# Designing a minibinder against a Bacillaceae fibronectin type III domain protein

The target is a fibronectin type III domain-containing protein from Bacillaceae, and the sequence here may be just one domain of it.

Target sequence: TDLRNRGKQQVNSLTKKLLPDAPAGLTAGTPTATSVSLSWEAVTHESGISEYRIYQDGVQVGTSATSSYQVTGLTAETTYNFEVTTVSQGIESNKSVAVSVTTAAA

Its site centers on a helix bearing the hydrophobic residues L3, V11, L14 and L18, along with the basic R4, R6, K8 and K17. Nearby are E51 on a strand and loops carrying E46, S47, Q89 and I91.

The binder has 81 residues and three helices. Starting design: SNYREKQIRIGQLQMRLISILSNVFDELEGAEDPLEVFEKHEEEFDETAEELEELAQDDPAALEFLREAKEIFYNFKRAVQ

Backbone model:
Amino acid sequence: TDLRNRGKQQVNSLTKKLLPDAPAGLTAGTPTATSVSLSWEAVTHESGISEYRIYQDGVQVGTSATSSYQVTGLTAETTYNFEVTTVSQGIESNKSVAVSVTTAAA
Amino acid sequence: SNYREKQIRIGQLQMRLISILSNVFDELEGAEDPLEVFEKHEEEFDETAEELEELAQDDPAALEFLREAKEIFYNFKRAVQ
């Protein structure tokens, strides 16, 4: 177990060198009954950023080439959790801190 | 584009090396013959490393990653011999 733990620590360190940063500062604008605008701090990476991926309650609902995204198709008076990831070279970051949004009345 | 496709493939190969290493260290737990665990994975590791090295000739960061991945695999293999 000591050899396994030391090996896993080295693998984790190596993995961190590949991963792009998760987006910071994820915020939501004022929701409507069916939509909400999300924005976050743009991420930089030495190899560039190919896209951001947007997750709604753990399920990917879209991608964006920029640091914002409008979520649509939501149900009124419903609470959703959103997270965003960064992709570089096909490698996806950890998820951002989530933002919780409750849509307006219809 | 050829540049975007190459970058995606480099990332795939790097993640494959990580996956192989992770599997090796997971399988070491309780292994009766630790050397056999490394030997079981060595062909795939070497083939992946060769492809990455060839593809990443002009990518110093990817080559440094590859050097470090090889050090992990072979230093720990030596440690169980």
């Amino acid at each position: 177990t000591d050899l396994r733990n030391r090996g896993k620590q080295q693998v984790n360190s190596l993995t961190k060198k590949l991963l792009p940063d998760a987006p910071a500062g994820l915020t939501a604008g004022t929701p409507t009954a069916t939509s909400v605008s999300l924005s976050w701090e743009a991420v930089t990476h030495e190899s560039g950023i190919s896209e951001y991926r947007i997750y709604q309650d753990g399920v990917q609902v879209g991608t964006s080439a920029t640091s914002s995204y409008q979520v649509t198709g939501l149900t009124a008076e419903t609470t959703y959790n959103f997270e965003v990831t960064t992709v570089s070279q096909g490698i996806e970051s950890n998820k951002s801190v989530a933002v919780s949004v409750t849509t307006a009345a219809a | 584009s050829n540049y975007r496709e190459k970058q995606i493939r480099i990332g795939q190969l790097q993640m494959r090396l990580i996956s192989i290493l992770s599997n090796v260290f997971d399988e070491l737990e309780g292994a009766e013959d630790p050397l056999e665990v490394f030997e079981k994975h060595e062909e795939e590791f070497d083939e992946t490393a060769e492809e990455l090295e060839e593809l990443a000739q002009d990518d110093p960061a990817a080559l440094e990653f590859l050097r470090e991945a090889k050090e992990i695999f072979y230093n720990f293999k030596r440690a169980v011999q």

None of these binders has been made or tested, so all structures and binding effects are computed predictions. Each trial makes substitutions in the binder and is compared with the reference, the best design so far.

## Along the target helix and its neighboring loops

Problem 1. Binder E29, in a loop, rests against target R4. Does E29L improve or worsen predicted binding?

Solution. Neither; it looks neutral, and the starting design remains the reference. Leucine also rests against R4, suggesting that this contact does not require a negative charge.

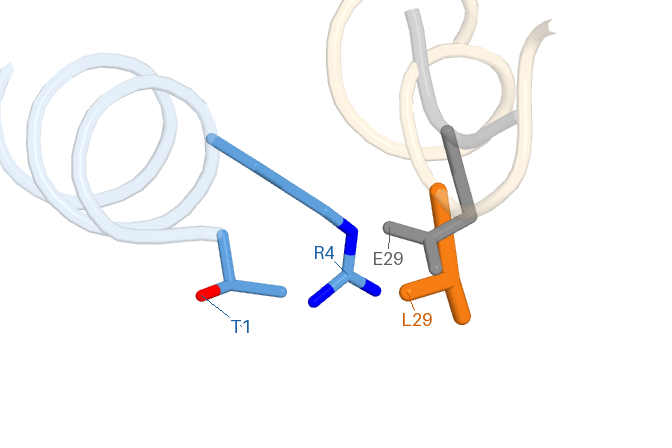
E29L near target T1 and R4, with the old side chain gray, the new one orange and target residues blue. Only one of the repeated predictions is pictured each time, with dashes for its possible hydrogen bonds; the text goes by what most predictions agree on, which may be fewer bonds.

Problem 2. Binder E50 in helix 2 and A62 in helix 3 make no steady target contact. Is predicted binding gained or reduced with E50A and A62S together?

Solution. Gained, and this variant becomes the reference. A50 stays out of contact, while S62 hydrogen-bonds to target Q89 and binder A61 now meets target E46. The added hydroxyl may help anchor the loops, but neither substitution is tried alone.

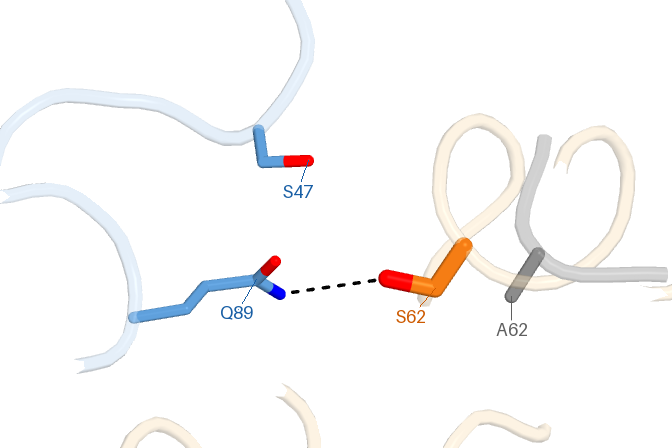
A62S with target S47 and Q89.

Problem 3. Binder Q14 in helix 1 lies against target L18. With Q14M, is predicted binding up, down or flat?

Solution. Flat, so the reference stays. Methionine keeps the L18 contact, and binder D59 gains a hydrogen bond to target S47. A more hydrophobic side chain apparently adds little here.

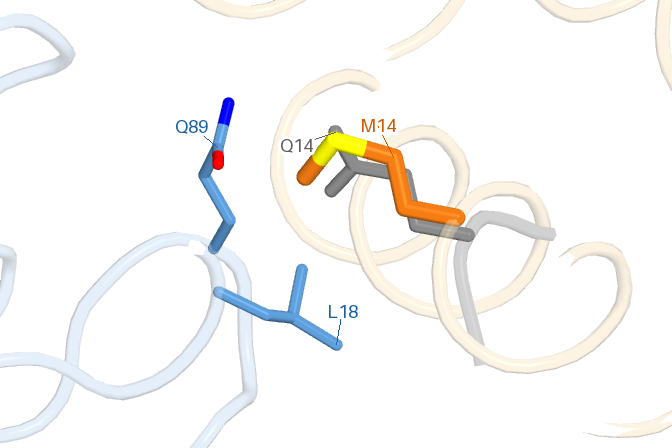
Q14M with target L18 and Q89.

Problem 4. In binder helix 1, I18 nestles among target V11, L14 and T15, and L28 touches target R4. Is the predicted effect of I18D with L28A enhancing, neutral or detrimental?

Solution. Strongly detrimental, and the pair is dropped. The variant has no reliable bound arrangement. Aspartate would put a charge against a largely hydrophobic patch, and alanine would shrink the surface offered to R4. Either or both could be responsible.

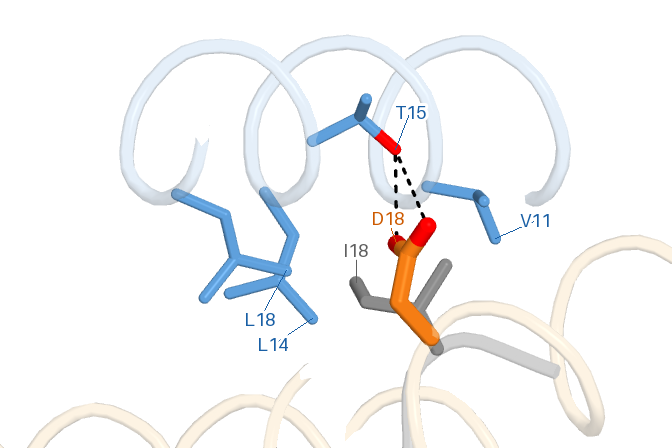
I18D with target V11, L14, T15 and L18.

Problem 5. Binder Q7 in helix 1 contacts and hydrogen-bonds to target Q89, while A79 in helix 3 touches target L3. True or false: Q7S with A79D changes predicted binding very little.

Solution. True, and the reference is unchanged. S7 only grazes Q89, and D79 only grazes L3. That both contacts can fade suggests they are peripheral.

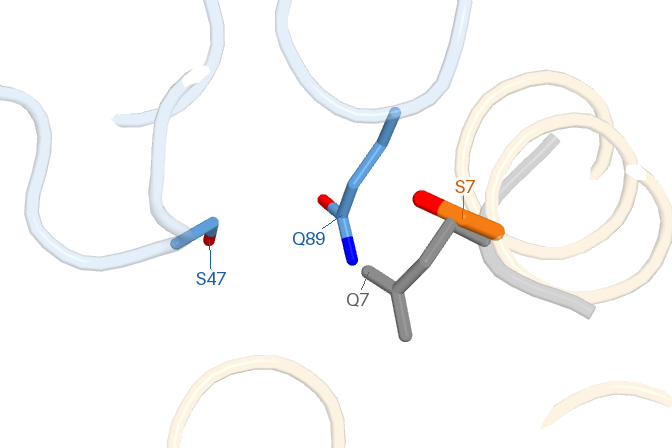
Q7S with target S47 and Q89.

Problem 6. Binder R4 in helix 1 forms a salt bridge with target E51, and binder L28 touches target R4. Is predicted binding preserved, improved or reduced following R4Q and L28D?

Solution. Greatly reduced, so neither is kept. The complex cannot be modelled with confidence. Glutamine lacks the charge to pair with E51, and aspartate removes leucine's nonpolar bulk. Trial 4 also replaced L28, which casts suspicion on that position without isolating it.

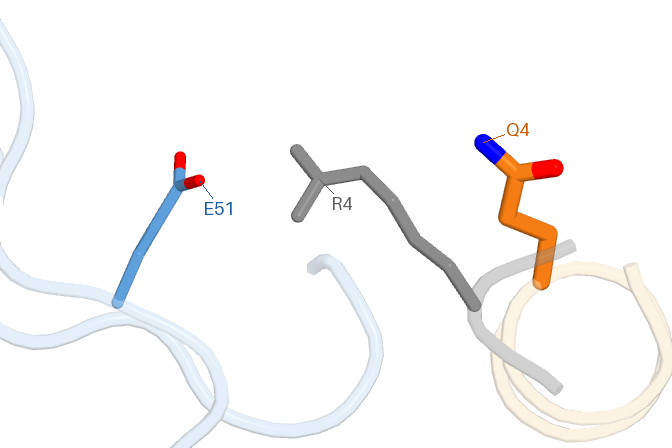
R4Q with target E51, the variant overlaid on the earlier design's pose.

## Helix 3 and its surroundings

Problem 7. Binder A61, at the start of helix 3, lies against target E46. Does A61P improve or worsen predicted binding?

Solution. It improves it, and A61P joins the reference. Proline touches the same E46, so the contacts do not explain the gain. Proline often suits the first turn of a helix and may stiffen this one.

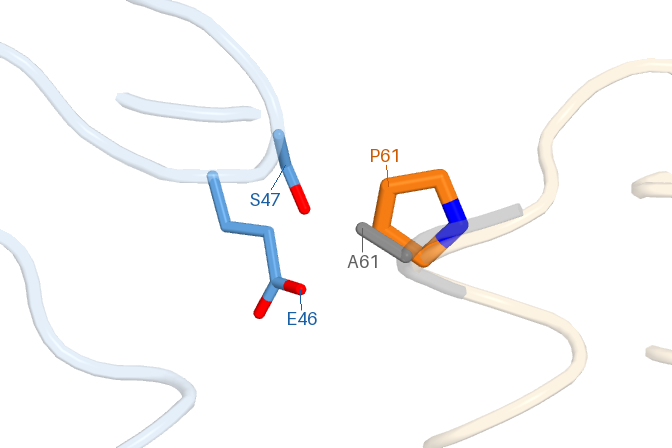
A61P with target E46 and S47.

Problem 8. Binder Q7 hydrogen-bonds to target Q89, and I72 in helix 3 sits against target Q10, V11 and L14. Is predicted binding gained or reduced with Q7T and I72N?

Solution. Reduced, and the pair is discarded. T7 touches Q89 without the hydrogen bond, while N72 trades hydrophobic packing for a hydrogen bond to Q10. Since position 7 tolerated serine in trial 5, the lost isoleucine is the likelier cause, though it is not tried separately.

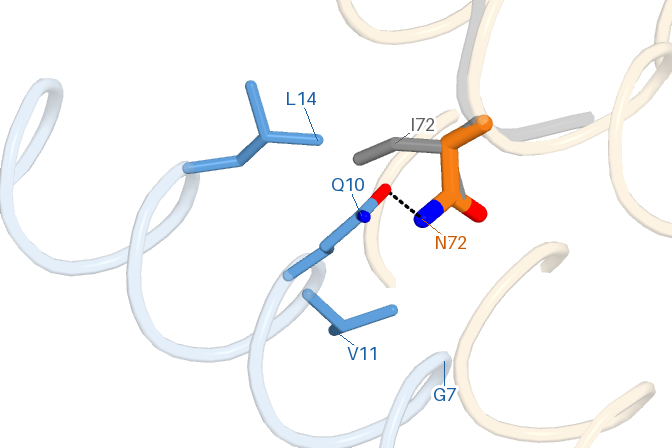
I72N with target G7, Q10, V11 and L14.

Problem 9. Binder E68 in helix 3 touches target L14 and forms a salt bridge with target K17. With E68D, is predicted binding up, down or flat?

Solution. Flat, and E68 stays. The shorter aspartate keeps the salt bridge but leaves L14, and binder E64 comes close to the like-charged target E46. Neither shift seems to matter much.

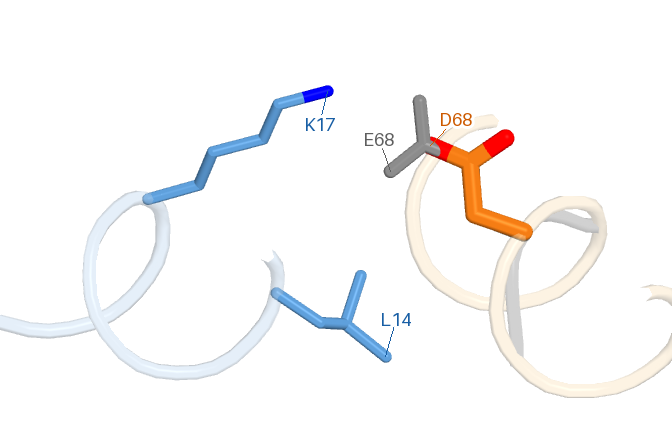
E68D with target L14 and K17.

Problem 10. Binder E29 still rests against target R4. In the current reference, is the predicted effect of E29L enhancing, neutral or detrimental?

Solution. Neutral, and it is not adopted. Leucine again keeps the R4 contact, probably because either side chain can lie along arginine's aliphatic stem.

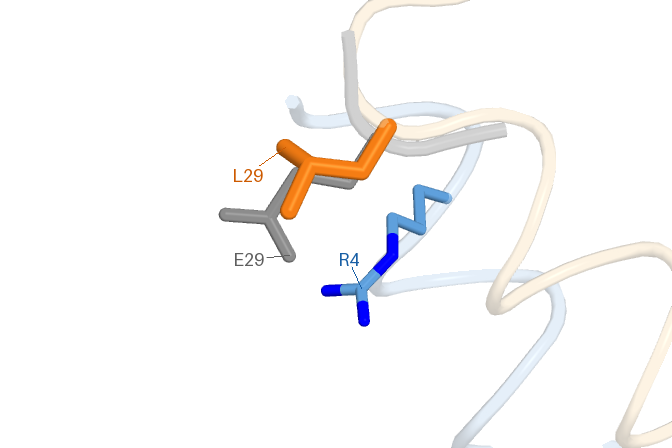
E29L with target R4.

Problem 11. Binder E54 in helix 2 has no lasting target contact. True or false: E54S changes predicted binding very little.

Solution. True, and the reference holds. Serine is also out of contact, which probably explains the indifference.

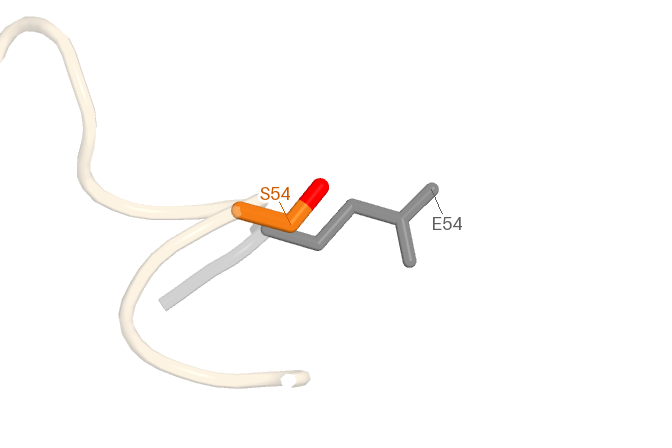
E54S, with no target residue near enough to draw.

Problem 12. Binder E68 touches target L14 and pairs with target K17. Is predicted binding preserved, improved or reduced following E68R?

Solution. Preserved, with no change of reference. Arginine loses the salt bridge and only brushes target Q10 and L14. With both aspartate and arginine tolerated, the charge pair appears dispensable.

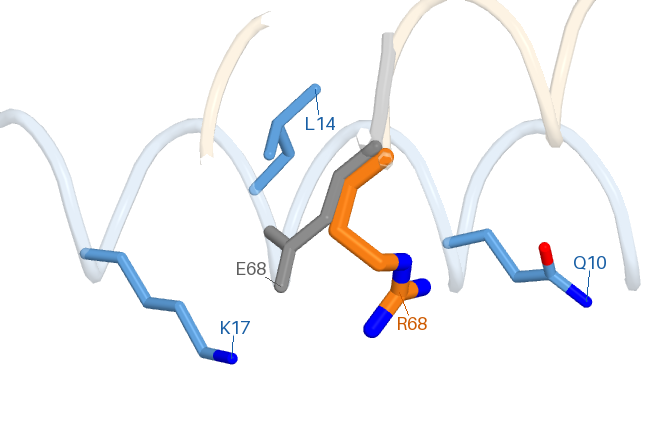
E68R with target Q10, L14 and K17.

## Helix 1 and the rest of the bundle

Problem 13. Binder Q14 lies against target L18. Does Q14K improve or worsen predicted binding?

Solution. It improves it, and Q14K enters the reference. Lysine keeps the L18 contact and hydrogen-bonds to target S47 and Q89, while binder I10 now meets Q89. Its stem seems to serve the leucine while its amino group reaches the loops, which methionine's nonpolar tip could not do.

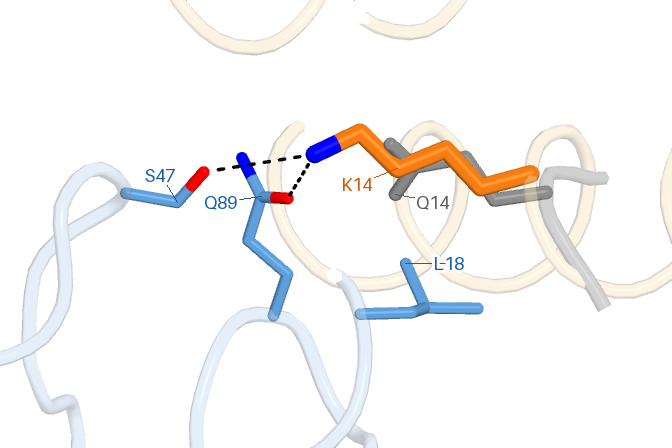
Q14K with target L18, S47 and Q89.

Problem 14. Binder S22 in helix 1 grazes target V11, and E64 in helix 3 has no steady contact. Is predicted binding gained or reduced with S22N and E64R?

Solution. Neither; it is about unchanged, and the pair is not kept. N22 still only grazes V11, while R64 forms a salt bridge with target E46. Exposure to water may make that bridge worth little.

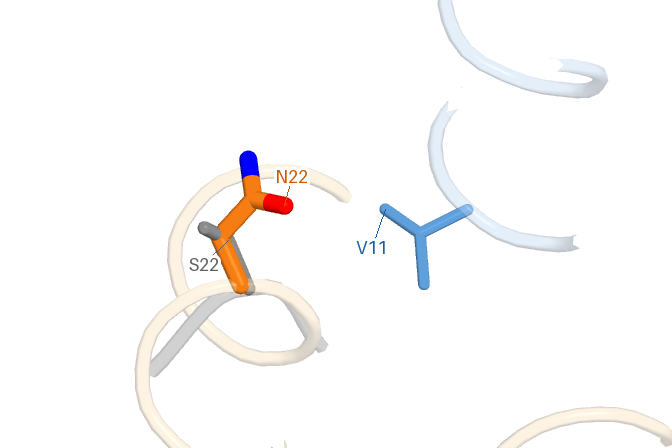
S22N with target V11.

Problem 15. Binder T48 in helix 2 makes no steady target contact. With T48V, is predicted binding up, down or flat?

Solution. Flat, so T48 remains. Valine is similar in shape and likewise does not engage the target.

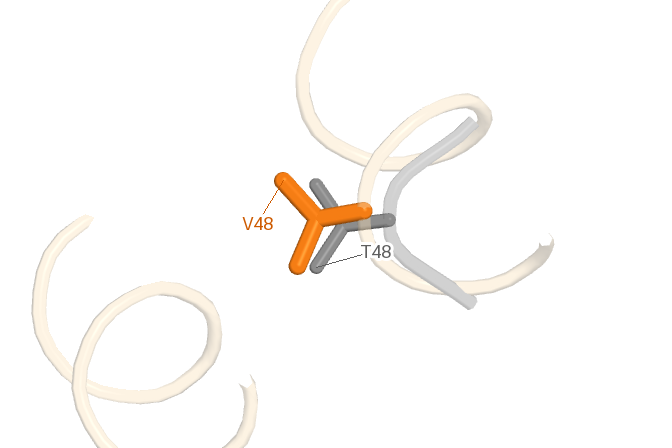
T48V, with no target residue near enough to draw.

Problem 16. Binder E68 still contacts target L14 and K17. With K14 now in the binder, is the predicted effect of E68D enhancing, neutral or detrimental?

Solution. Neutral, leaving the reference as it is. As in trial 9, aspartate keeps the K17 bridge and loses L14, and binder E64 nears target E46. Side-chain length seems unimportant here.

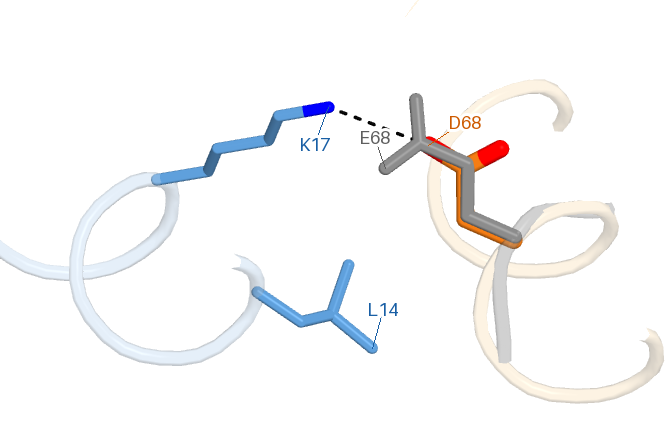
E68D with target L14 and K17.

Problem 17. Binder E42 in helix 2 has no persistent target contact. True or false: E42Q changes predicted binding very little.

Solution. True, and it is not carried forward. Glutamine also stays clear of the target, so the lost charge probably has no bearing on the interface.

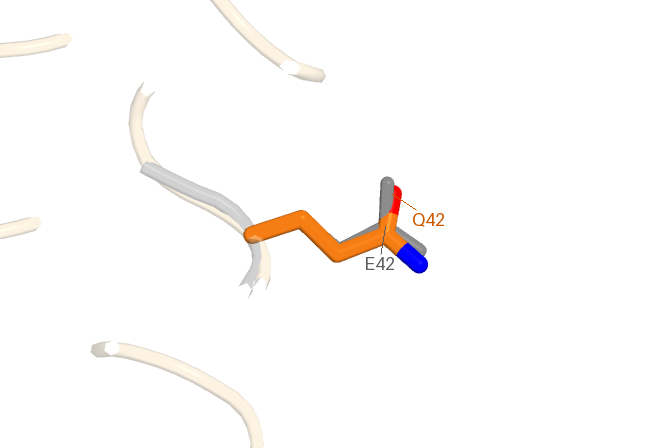
E42Q, with no target residue near enough to draw.

## What the target wants

The best design comes from trial 13 and carries Q14K, E50A, A61P and A62S. It is predicted to bind far better than the starting design, with a confidently modelled interface.

Final sequence: SNYREKQIRIGQLKMRLISILSNVFDELEGAEDPLEVFEKHEEEFDETAAELEELAQDDPPSLEFLREAKEIFYNFKRAVQ

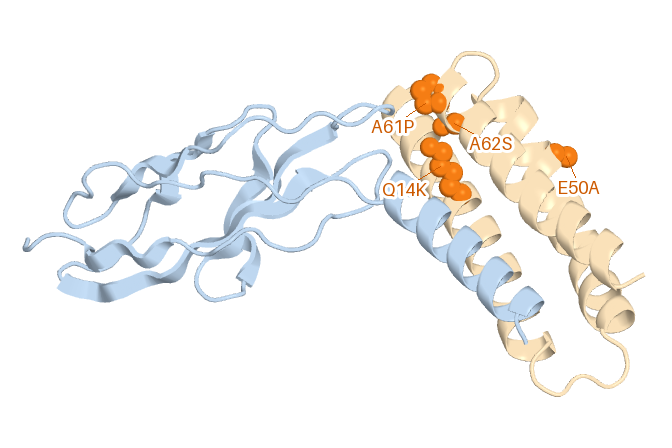
The final complex, with the target pale blue, the binder pale orange and side chains that differ from the start as orange spheres.

The predictions favor a hydrophobic face against the target helix. Binder I18, L21, F25 and I72 gather around target V11, binder F65 covers target L14 and L18, and binder F76 spans target L3 to Q10. Of these, only I18 and I72 were substituted, each alongside another change.

At the target loops, the predictions favor a long hydrogen-bond donor, lysine, at binder position 14 and proline at 61. S62 arrived with A50 in a favorable pair, but in the final model binder Q7, K14 and D59 supply the hydrogen bonds to target Q89.

The predictions argue against polar or charged replacements at binder 18 and 72, and against giving up binder L28 or the bridge from binder R4 to target E51, though all this evidence comes from paired substitutions. Binder positions 29 and 68 look permissive, and the single substitutions in helix 2 offer no predicted gain.